# Minibinder variants against inosine/xanthosine triphosphatase

The binder covers the exposed edge of a β-sheet on inosine/xanthosine triphosphatase, along with a helix on one side and a helix end and loop on the other. It is an 83-residue minibinder whose third strand pairs with the target's edge strand. All structures and outcomes described here are computed predictions, and none has been checked by experiment.

Target sequence: MHQVVCATTNPAKIQAILQAFHEIFGEGSCHIASVAVESGVPEQPFGSEETRAGARNRVANARRLLPEADFWVAIEAGIDGDSTFSWVVIENASQRGEARSATLPLPAVILEKVREGEALGPVMSRYTGIDEIGRKEGAIGVFTAGKLTRASVYHQAVILALSPFHNAVY

Starting binder sequence: EGFEVDGYLITQRELIELMDGVYAYMVENGIVEKDQTVVFFPLSMNKDRIVRLNAAYLKGKDLRVATFDFNLDTKEVKLIAED

Predicted complex (target, then binder):
């Protein structure tokens, strides 16, 4: 039984982490605790490095709060150029696995509001008229006509970030 | 060593006890299969040291949620609601 600390309370991120850990560690079963921690970066990070720093900080903060775990996991969403994406950071006692998610280009009207300081979720809710869209389908679901979900995009990135933890060649 | 919910401390040892107790209840009552992964989200805690939490799990491809109260002192598990 692995003890996993998830440094996010976002449902789509939690679903992705649950699915990925189940698929990779299935028979070992994981207990996953979700805790809120600070990222140490702006609520809407800009650029790949600021976004990765946010995810790394969440892992570091989660490790400080709950140091007796096998894994610490964070997903931080951000904007890089004209696109939204995320960093996944996973650590165990001795290794770190990291991966970027796929990117979604954003329309200029959405980017304009986000660059003015609004978070992508609220901007998307206003654009779609759907309350709390950022906790549901998000920009990814809206702009892909439902062909991809936030959970599916995060899931892929978590699987990629898990690679060092089950392949001895790393 | 722990984290706060509603200004009350849950130690890491207490969190592990909570997860183990709720998981055991879920398996015993057929809510999840043995060795199934569950995600535990503490939601609130009161002065009587009762933690309300969500437990999320997969049934097929569907994410399901069950809500519990866990008493940190007595270790009692109480099912509040389930999807």
């Amino acid at each position: 039984m692995h003890q996993v600390v998830c440094a996010t309370t976002n449902p789509a991120k939690i679903q992705a982490i649950l699915q990925a850990f189940h698929e990779i560690f299935g028979e070992g079963s994981c207990h996953i605790a979700s805790v809120a921690v600070e990222s140490g970066v702006p609520e809407q990070p800009f650029g790949s490095e600021e976004t990765r720093a946010g995810a790394r900080n969440r892992v570091a903060n989660a490790r400080r709060l709950l140091p007796e775990a096998d894994f610490w996991v964070a997903i931080e969403a951000g904007i890089d150029g004209d696109s939204t994406f995320s960093w996944v950071v996973i650590e165990n006692a001795s290794q770190r696995g990291e991966a970027r998610s796929a990117t979604l280009p954003l329309p200029a009207v959405i980017l304009e509001k986000v660059r003015e300081g609004e978070a992508l979720g609220p901007v998307m809710s206003r654009y779609t008229g759907i309350d709390e869209i950022g906790r549901k389908e998000g920009a990814i679901g809206v702009f892909t006509a439902g062909k991809l979900t936030r959970a599916s995009v995060y899931h892929q990135a978590v699987i990629l970030a898990l690679s060092p933890f089950h392949n001895a060649v790393y | 060593e722990g984290f706060e919910v509603d200004g009350y401390l849950i130690t890491q040892r207490e969190l592990i006890e909570l997860m183990d107790g709720v998981y055991a209840y879920m398996v015993e009552n057929g809510i999840v299969e043995k060795d199934q992964t569950v995600v535990f989200f503490p939601l609130s805690m009161n002065k009587d040291r009762i933690v309300r939490l969500n437990a999320a799990y997969l049934k097929g491809k569907d994410l399901r949620v069950a809500t519990f109260d866990f008493n940190l002192d007595t270790k009692e598990v109480k099912l509040i609601a389930e999807d």

At the start, binder Val38 and Phe40 make backbone hydrogen bonds along the target edge at Ile32 and Ser34. The binder's first helix lies over target His31, Ala33 and Leu66, while its fourth and fifth strands meet the target helix carrying Gln15 and Leu18. Each step is made on, and compared with, the parent sequence, meaning the best design so far.

1. F41L, in the binder's third strand, greatly improves the modelled interface. Phenylalanine rests against target Ile14 and Ser34, whereas leucine keeps Ser34 and meets Thr9 in place of Ile14. A side chain without the bulky, rigid ring may fit more easily beside the paired strands. Leu41 enters the parent sequence.

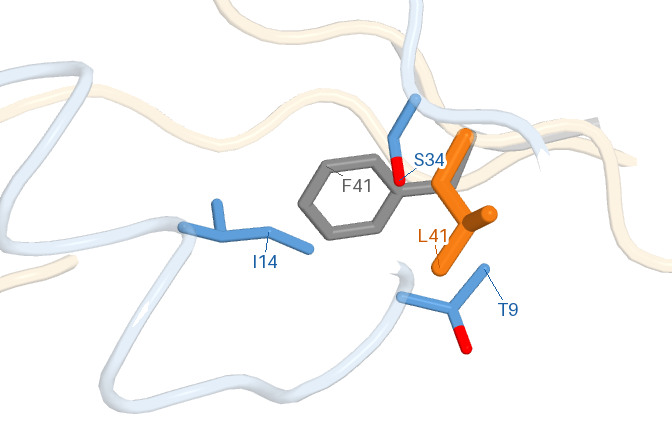
F41L beside target Thr9, Ile14 and Ser34, with the old side chain gray, the new one orange and target residues blue. Throughout, dashed lines are the polar contacts of just the one model drawn; the text counts only contacts that most of the models share.

2. With V38E, in the same strand, the modelled interface stays about the same. Valine makes backbone hydrogen bonds to target Cys30 and Ile32, and glutamate retains the Ile32 pairing. The position works through its main chain, which may explain why so different a side chain is tolerated. Val38 stays.

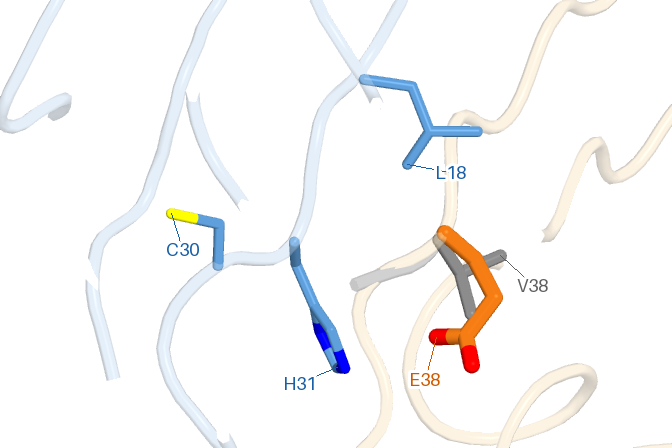
V38E with target Leu18, Cys30 and His31.

3. G2W, in the first strand, makes the modelled interface deteriorate sharply. Glycine forms a backbone hydrogen bond with target Leu65; with tryptophan, the binder cannot be placed reliably on the target. This close approach of two backbones probably leaves little room for a large side chain. Gly2 is kept.

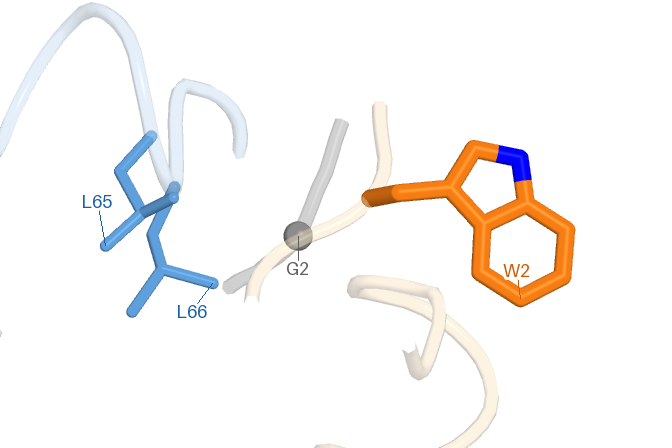
G2W with target Leu65 and Leu66.

4. After V39T, in the third strand, the modelled interface deteriorates greatly. Valine sits in a hydrophobic patch formed by target Ile14, Leu18 and Ile32, and threonine loses the Leu18 contact. The two side chains are similar in shape, so the likely cost is burying a hydroxyl among nonpolar groups. The replacement is dropped.

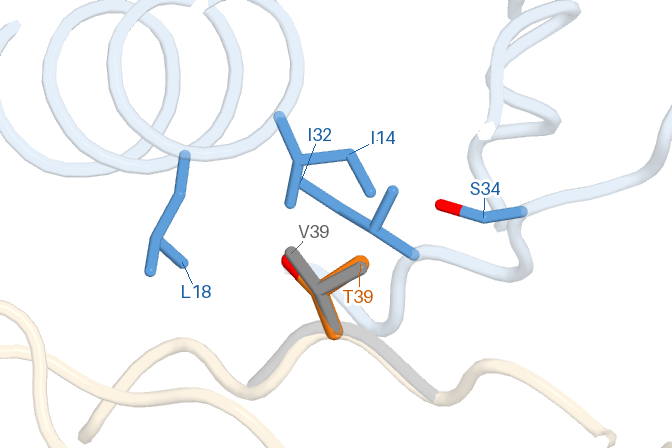
V39T with target Ile14, Leu18, Ile32 and Ser34.

5. V39A, at the same position, leaves the modelled interface essentially unchanged. Alanine touches target Ile32 but no longer reaches Ile14 or Leu18. That this loss is tolerated suggests that threonine's problem is its polarity more than its reduced packing. The parent sequence retains Val39.

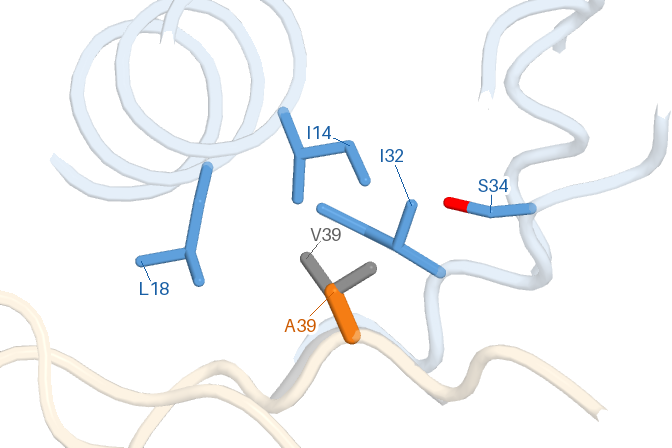
V39A with target Ile14, Leu18, Ile32 and Ser34.

6. M19Y, in the first helix, brings a large deterioration of the modelled interface. Methionine lies against target Ala33, while the tyrosine variant has no dependable predicted binding mode. A rigid aromatic ring may not fit the space between helix and sheet that the flexible methionine occupies. Met19 stays.

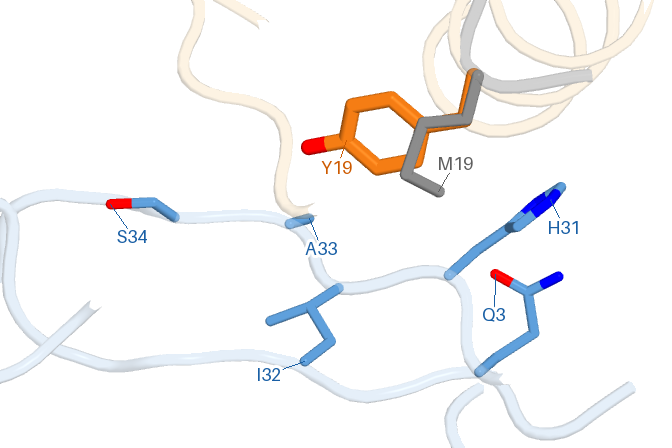
M19Y, laid onto the parent's pose, with target Gln3, His31, Ile32, Ala33 and Ser34.

7. With M19T, the modelled interface also deteriorates severely. Threonine gives up methionine's contact with target Ala33 and only grazes His31. It is short, polar and poorly suited to helices, so together with the tyrosine result this suggests a need for both reach and flexibility. Met19 is again kept.

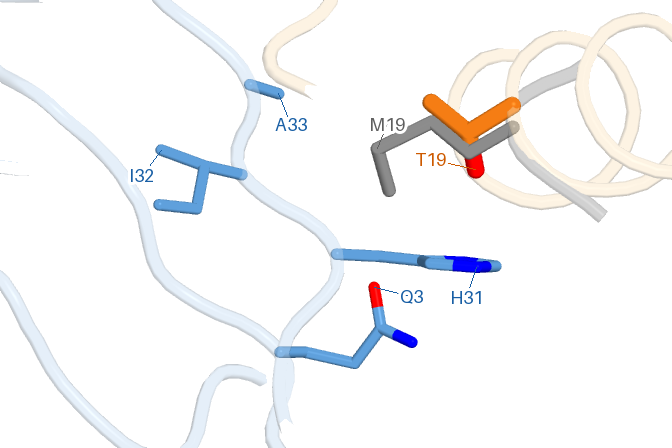
M19T with target Gln3, His31, Ile32 and Ala33.

8. Q12A, earlier in that helix, causes the modelled interface to deteriorate greatly. Glutamine lies against target Leu66 and Glu68 and hydrogen-bonds to the backbone of both. Alanine's methyl group cannot make these bonds, and the variant's placement becomes uncertain. Binder Gln12 appears to anchor the helix to the target loop, and it is retained.

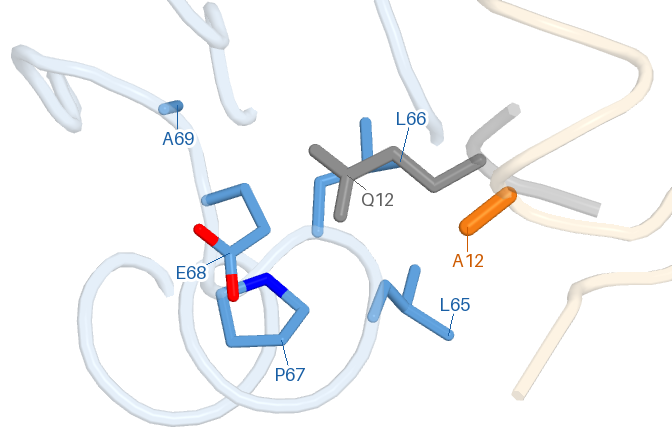
Q12A with target Leu65, Leu66, Pro67, Glu68 and Ala69.

9. Y23F, in the first helix, improves the modelled interface. Both rings rest on target His31, but with the hydroxyl gone, binder Asp20 gains a hydrogen bond to that histidine. The benefit may come from a better fit around His31 with the aromatic contact preserved. Phe23 is carried forward.

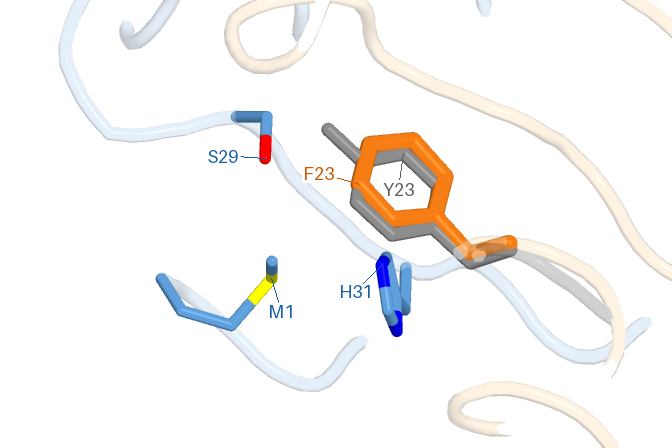
Y23F with target Met1, Ser29 and His31.

10. D35N, in the loop before the third strand, makes little difference to the modelled interface. Aspartate and asparagine both merely brush target His22, Gly26 and Ser29, so the charge seems unimportant at this rim position. Asp35 stays.

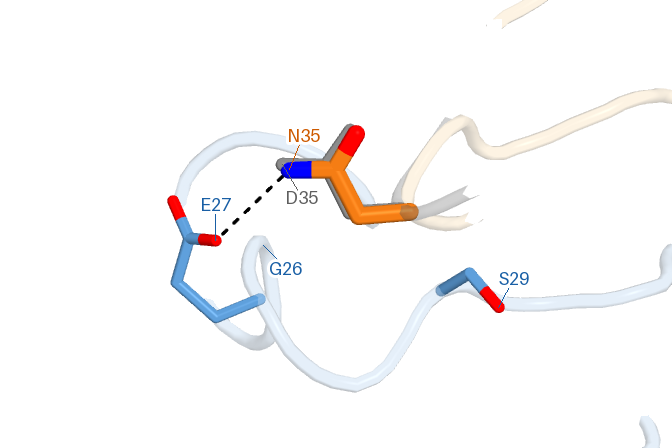
D35N with target Gly26, Glu27 and Ser29.

11. After D20L, in the first helix, the modelled interface holds level. Aspartate's hydrogen bond to target His31 gives way to faint leucine contacts with Met1 and His31. The bond therefore looks dispensable, and is unlikely to be the whole explanation for step 9. The parent sequence keeps Asp20.

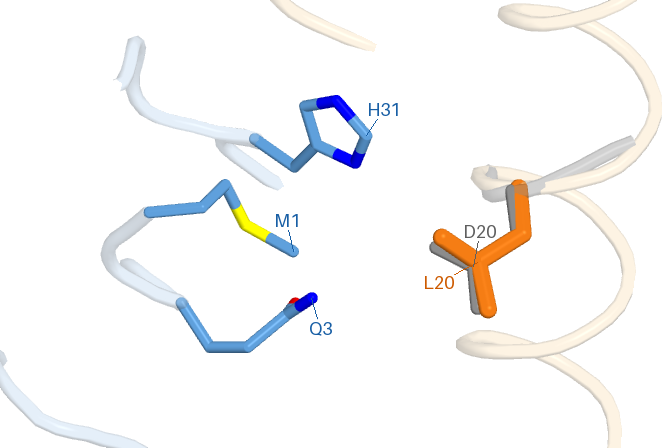
D20L with target Met1, Gln3 and His31.

12. E1S + I16R + K61H improves the modelled interface. At the binder's N-terminus, serine touches target Pro67 just as glutamate does. In the first helix, Ile16 only skims target Gln3 and Glu68, whereas the longer, polar arginine lies against Gln3 and hydrogen-bonds to it. Binder loop position 61 has no lasting target contact with either side chain. Elsewhere, binder Gln12 loses its bond to the target Leu66 backbone and its contact with Pro67, and binder Asp20 loses its bond to target His31. Arg16 is a plausible contributor, but no replacement is tested alone. All three join the parent sequence.

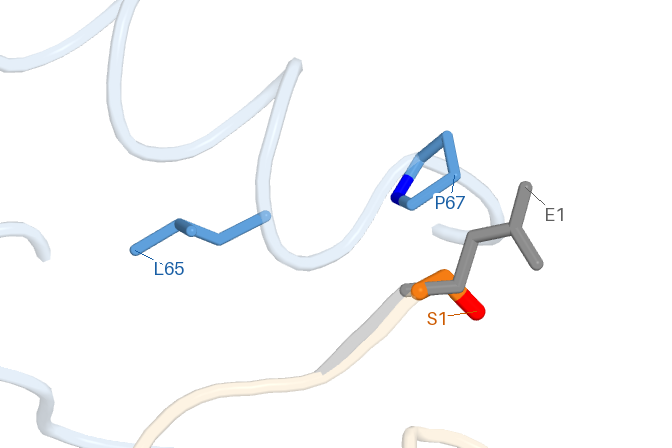
E1S with target Leu65 and Pro67.

13. With F23R + F40W + L63F, the modelled interface deteriorates steeply. Binder Arg23 hardly reaches target His31, and Trp40 keeps the strand pairing but loses Phe40's contact with that same histidine. In the fifth strand, Phe63 adds target Ile14 and Leu18 to leucine's Gln15 contact. Binder Met19 leaves target Ala33, and binder Arg16 trades target Gln3 for a salt bridge with Glu68. Binder Phe3 also meets target Leu65, and binder Asp35 gains a backbone bond to target Gly28. Lost packing over the edge strand may outweigh these gains, though the effects cannot be separated. None of the replacements is kept.

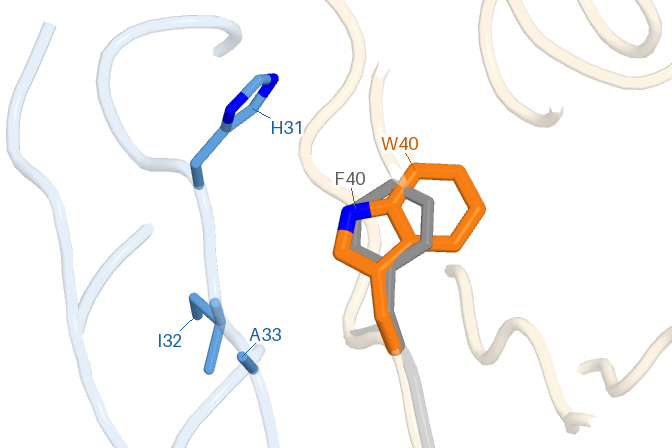
F40W with target His31, Ile32 and Ala33.

14. A56F, in the fourth strand, leaves the modelled interface much as it is. Alanine has a marginal contact with target Leu18, while phenylalanine settles against Ile14. Binder Phe3 gains target Leu65, and binder Asp35 a backbone bond to target Gly28. However, hydrogen bonds from binder Arg16 to target Gln3, and from binder Thr37 and Val38 to target Cys30, disappear. Gains and losses may cancel, and Ala56 stays.

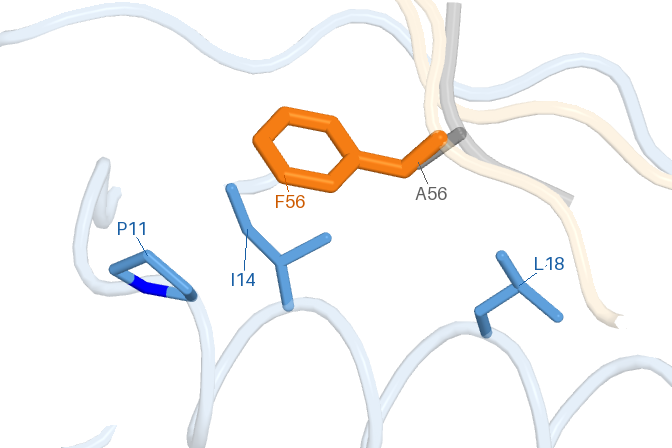
A56F with target Pro11, Ile14 and Leu18.

15. G2A + Q12A + L41M produces a large deterioration of the modelled interface. Binder Ala2 loses the backbone bond to target Leu65, and Ala12 loses the hold on target Glu68, keeping only a trace of contact with Leu66. Met41 retains leucine's target partners, Thr9 and Ser34. Binder Phe3 gains target Leu65, but binder Leu15 leaves target Ala33 and binder Arg16 loses its bond to target Gln3. Step 8 makes Q12A a likely cause, while the share of G2A is unknown. The parent sequence is unchanged.

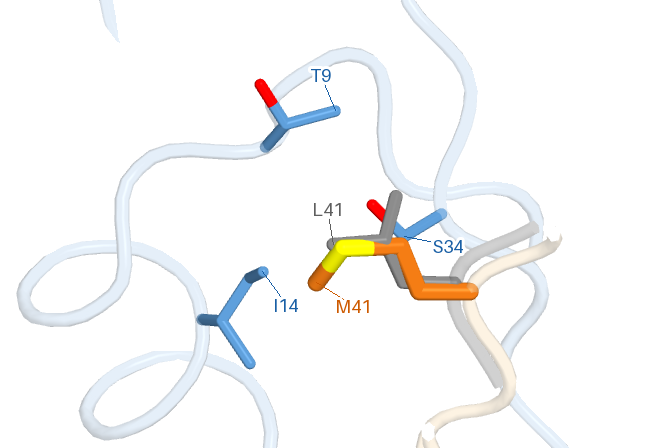
L41M with target Thr9, Ile14 and Ser34.

16. D35N, now made on the current parent sequence, has no clear effect on the modelled interface. Aspartate grazes target Ser29, and asparagine adds only glancing contacts with His22 and Gly26. As in step 10, this loop position seems peripheral, and Asp35 remains.

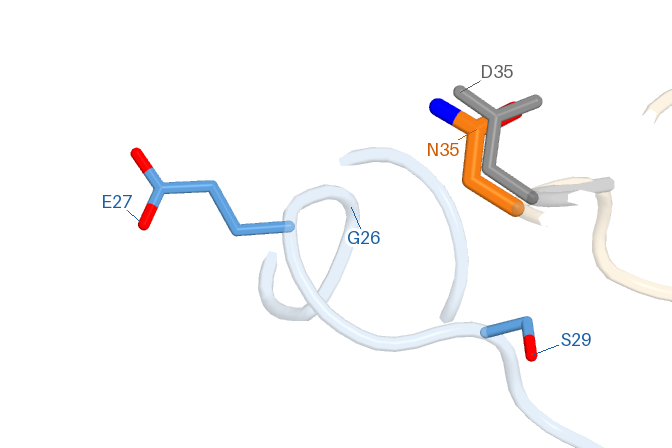
D35N with target Gly26, Glu27 and Ser29.

17. With L41E, in the third strand, the modelled interface holds steady. Glutamate lies against target Thr9 and Ser34, as leucine does. Both neighbours are small and polar, which may let the site accept a charge. Leu41 stays.

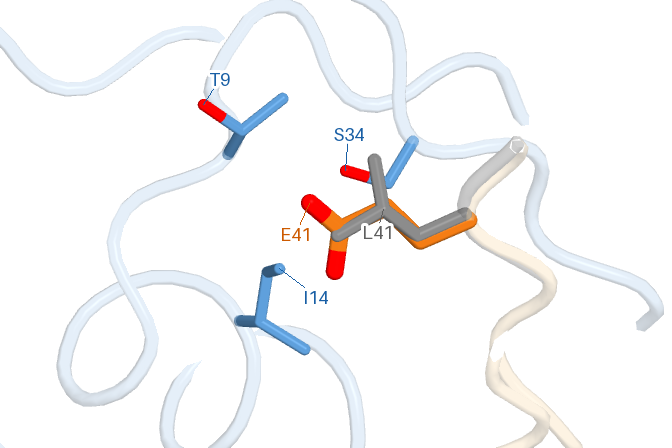
L41E with target Thr9, Ile14 and Ser34.

18. L41M on its own leaves the modelled interface about level. Methionine keeps the contacts with target Thr9 and Ser34, although binder Leu15 comes away from target Ala33. This points to the alanine replacements as the source of the decline in step 15. Leu41 is retained.

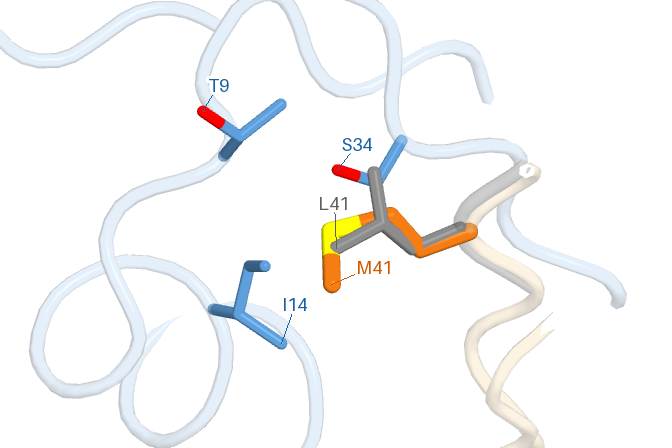
L41M with target Thr9, Ile14 and Ser34.

The best design overall is the one from step 12, carrying E1S + I16R + Y23F + F41L + K61H. Its modelled interface is greatly improved over the start and is predicted with confidence.

Final binder sequence: SGFEVDGYLITQRELRELMDGVFAYMVENGIVEKDQTVVFLPLSMNKDRIVRLNAAYLKGHDLRVATFDFNLDTKEVKLIAED

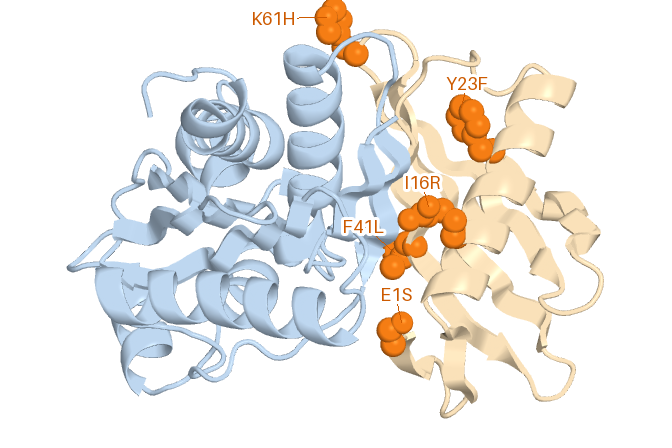
The whole final complex, with the target pale blue, the binder pale orange and side chains that differ from the start as orange spheres.

Against this target, the predictions favor a binder that extends the sheet, with positions 38 and 40 pairing to the backbone of target Cys30, Ile32 and Ser34. Between them, binder position 39 suits a small nonpolar side chain, valine or alanine. At binder position 41, leucine does much better than phenylalanine, and glutamate or methionine serves about as well as leucine.

Around that strand, the predictions favor binder Gly2 for a close approach to target Leu65, Gln12 for hydrogen bonding to the target Glu68 backbone, a long, flexible Met19 over target Ala33, and Phe23 against target His31. Binder Arg16 near target Gln3 is supported only as part of a combination, while binder positions 20, 35, 38 and 56 tolerate the replacements tried. The changes to avoid, on these predictions, are great bulk at position 2, truncation at 12, tyrosine or threonine at 19, and a hydroxyl at 39.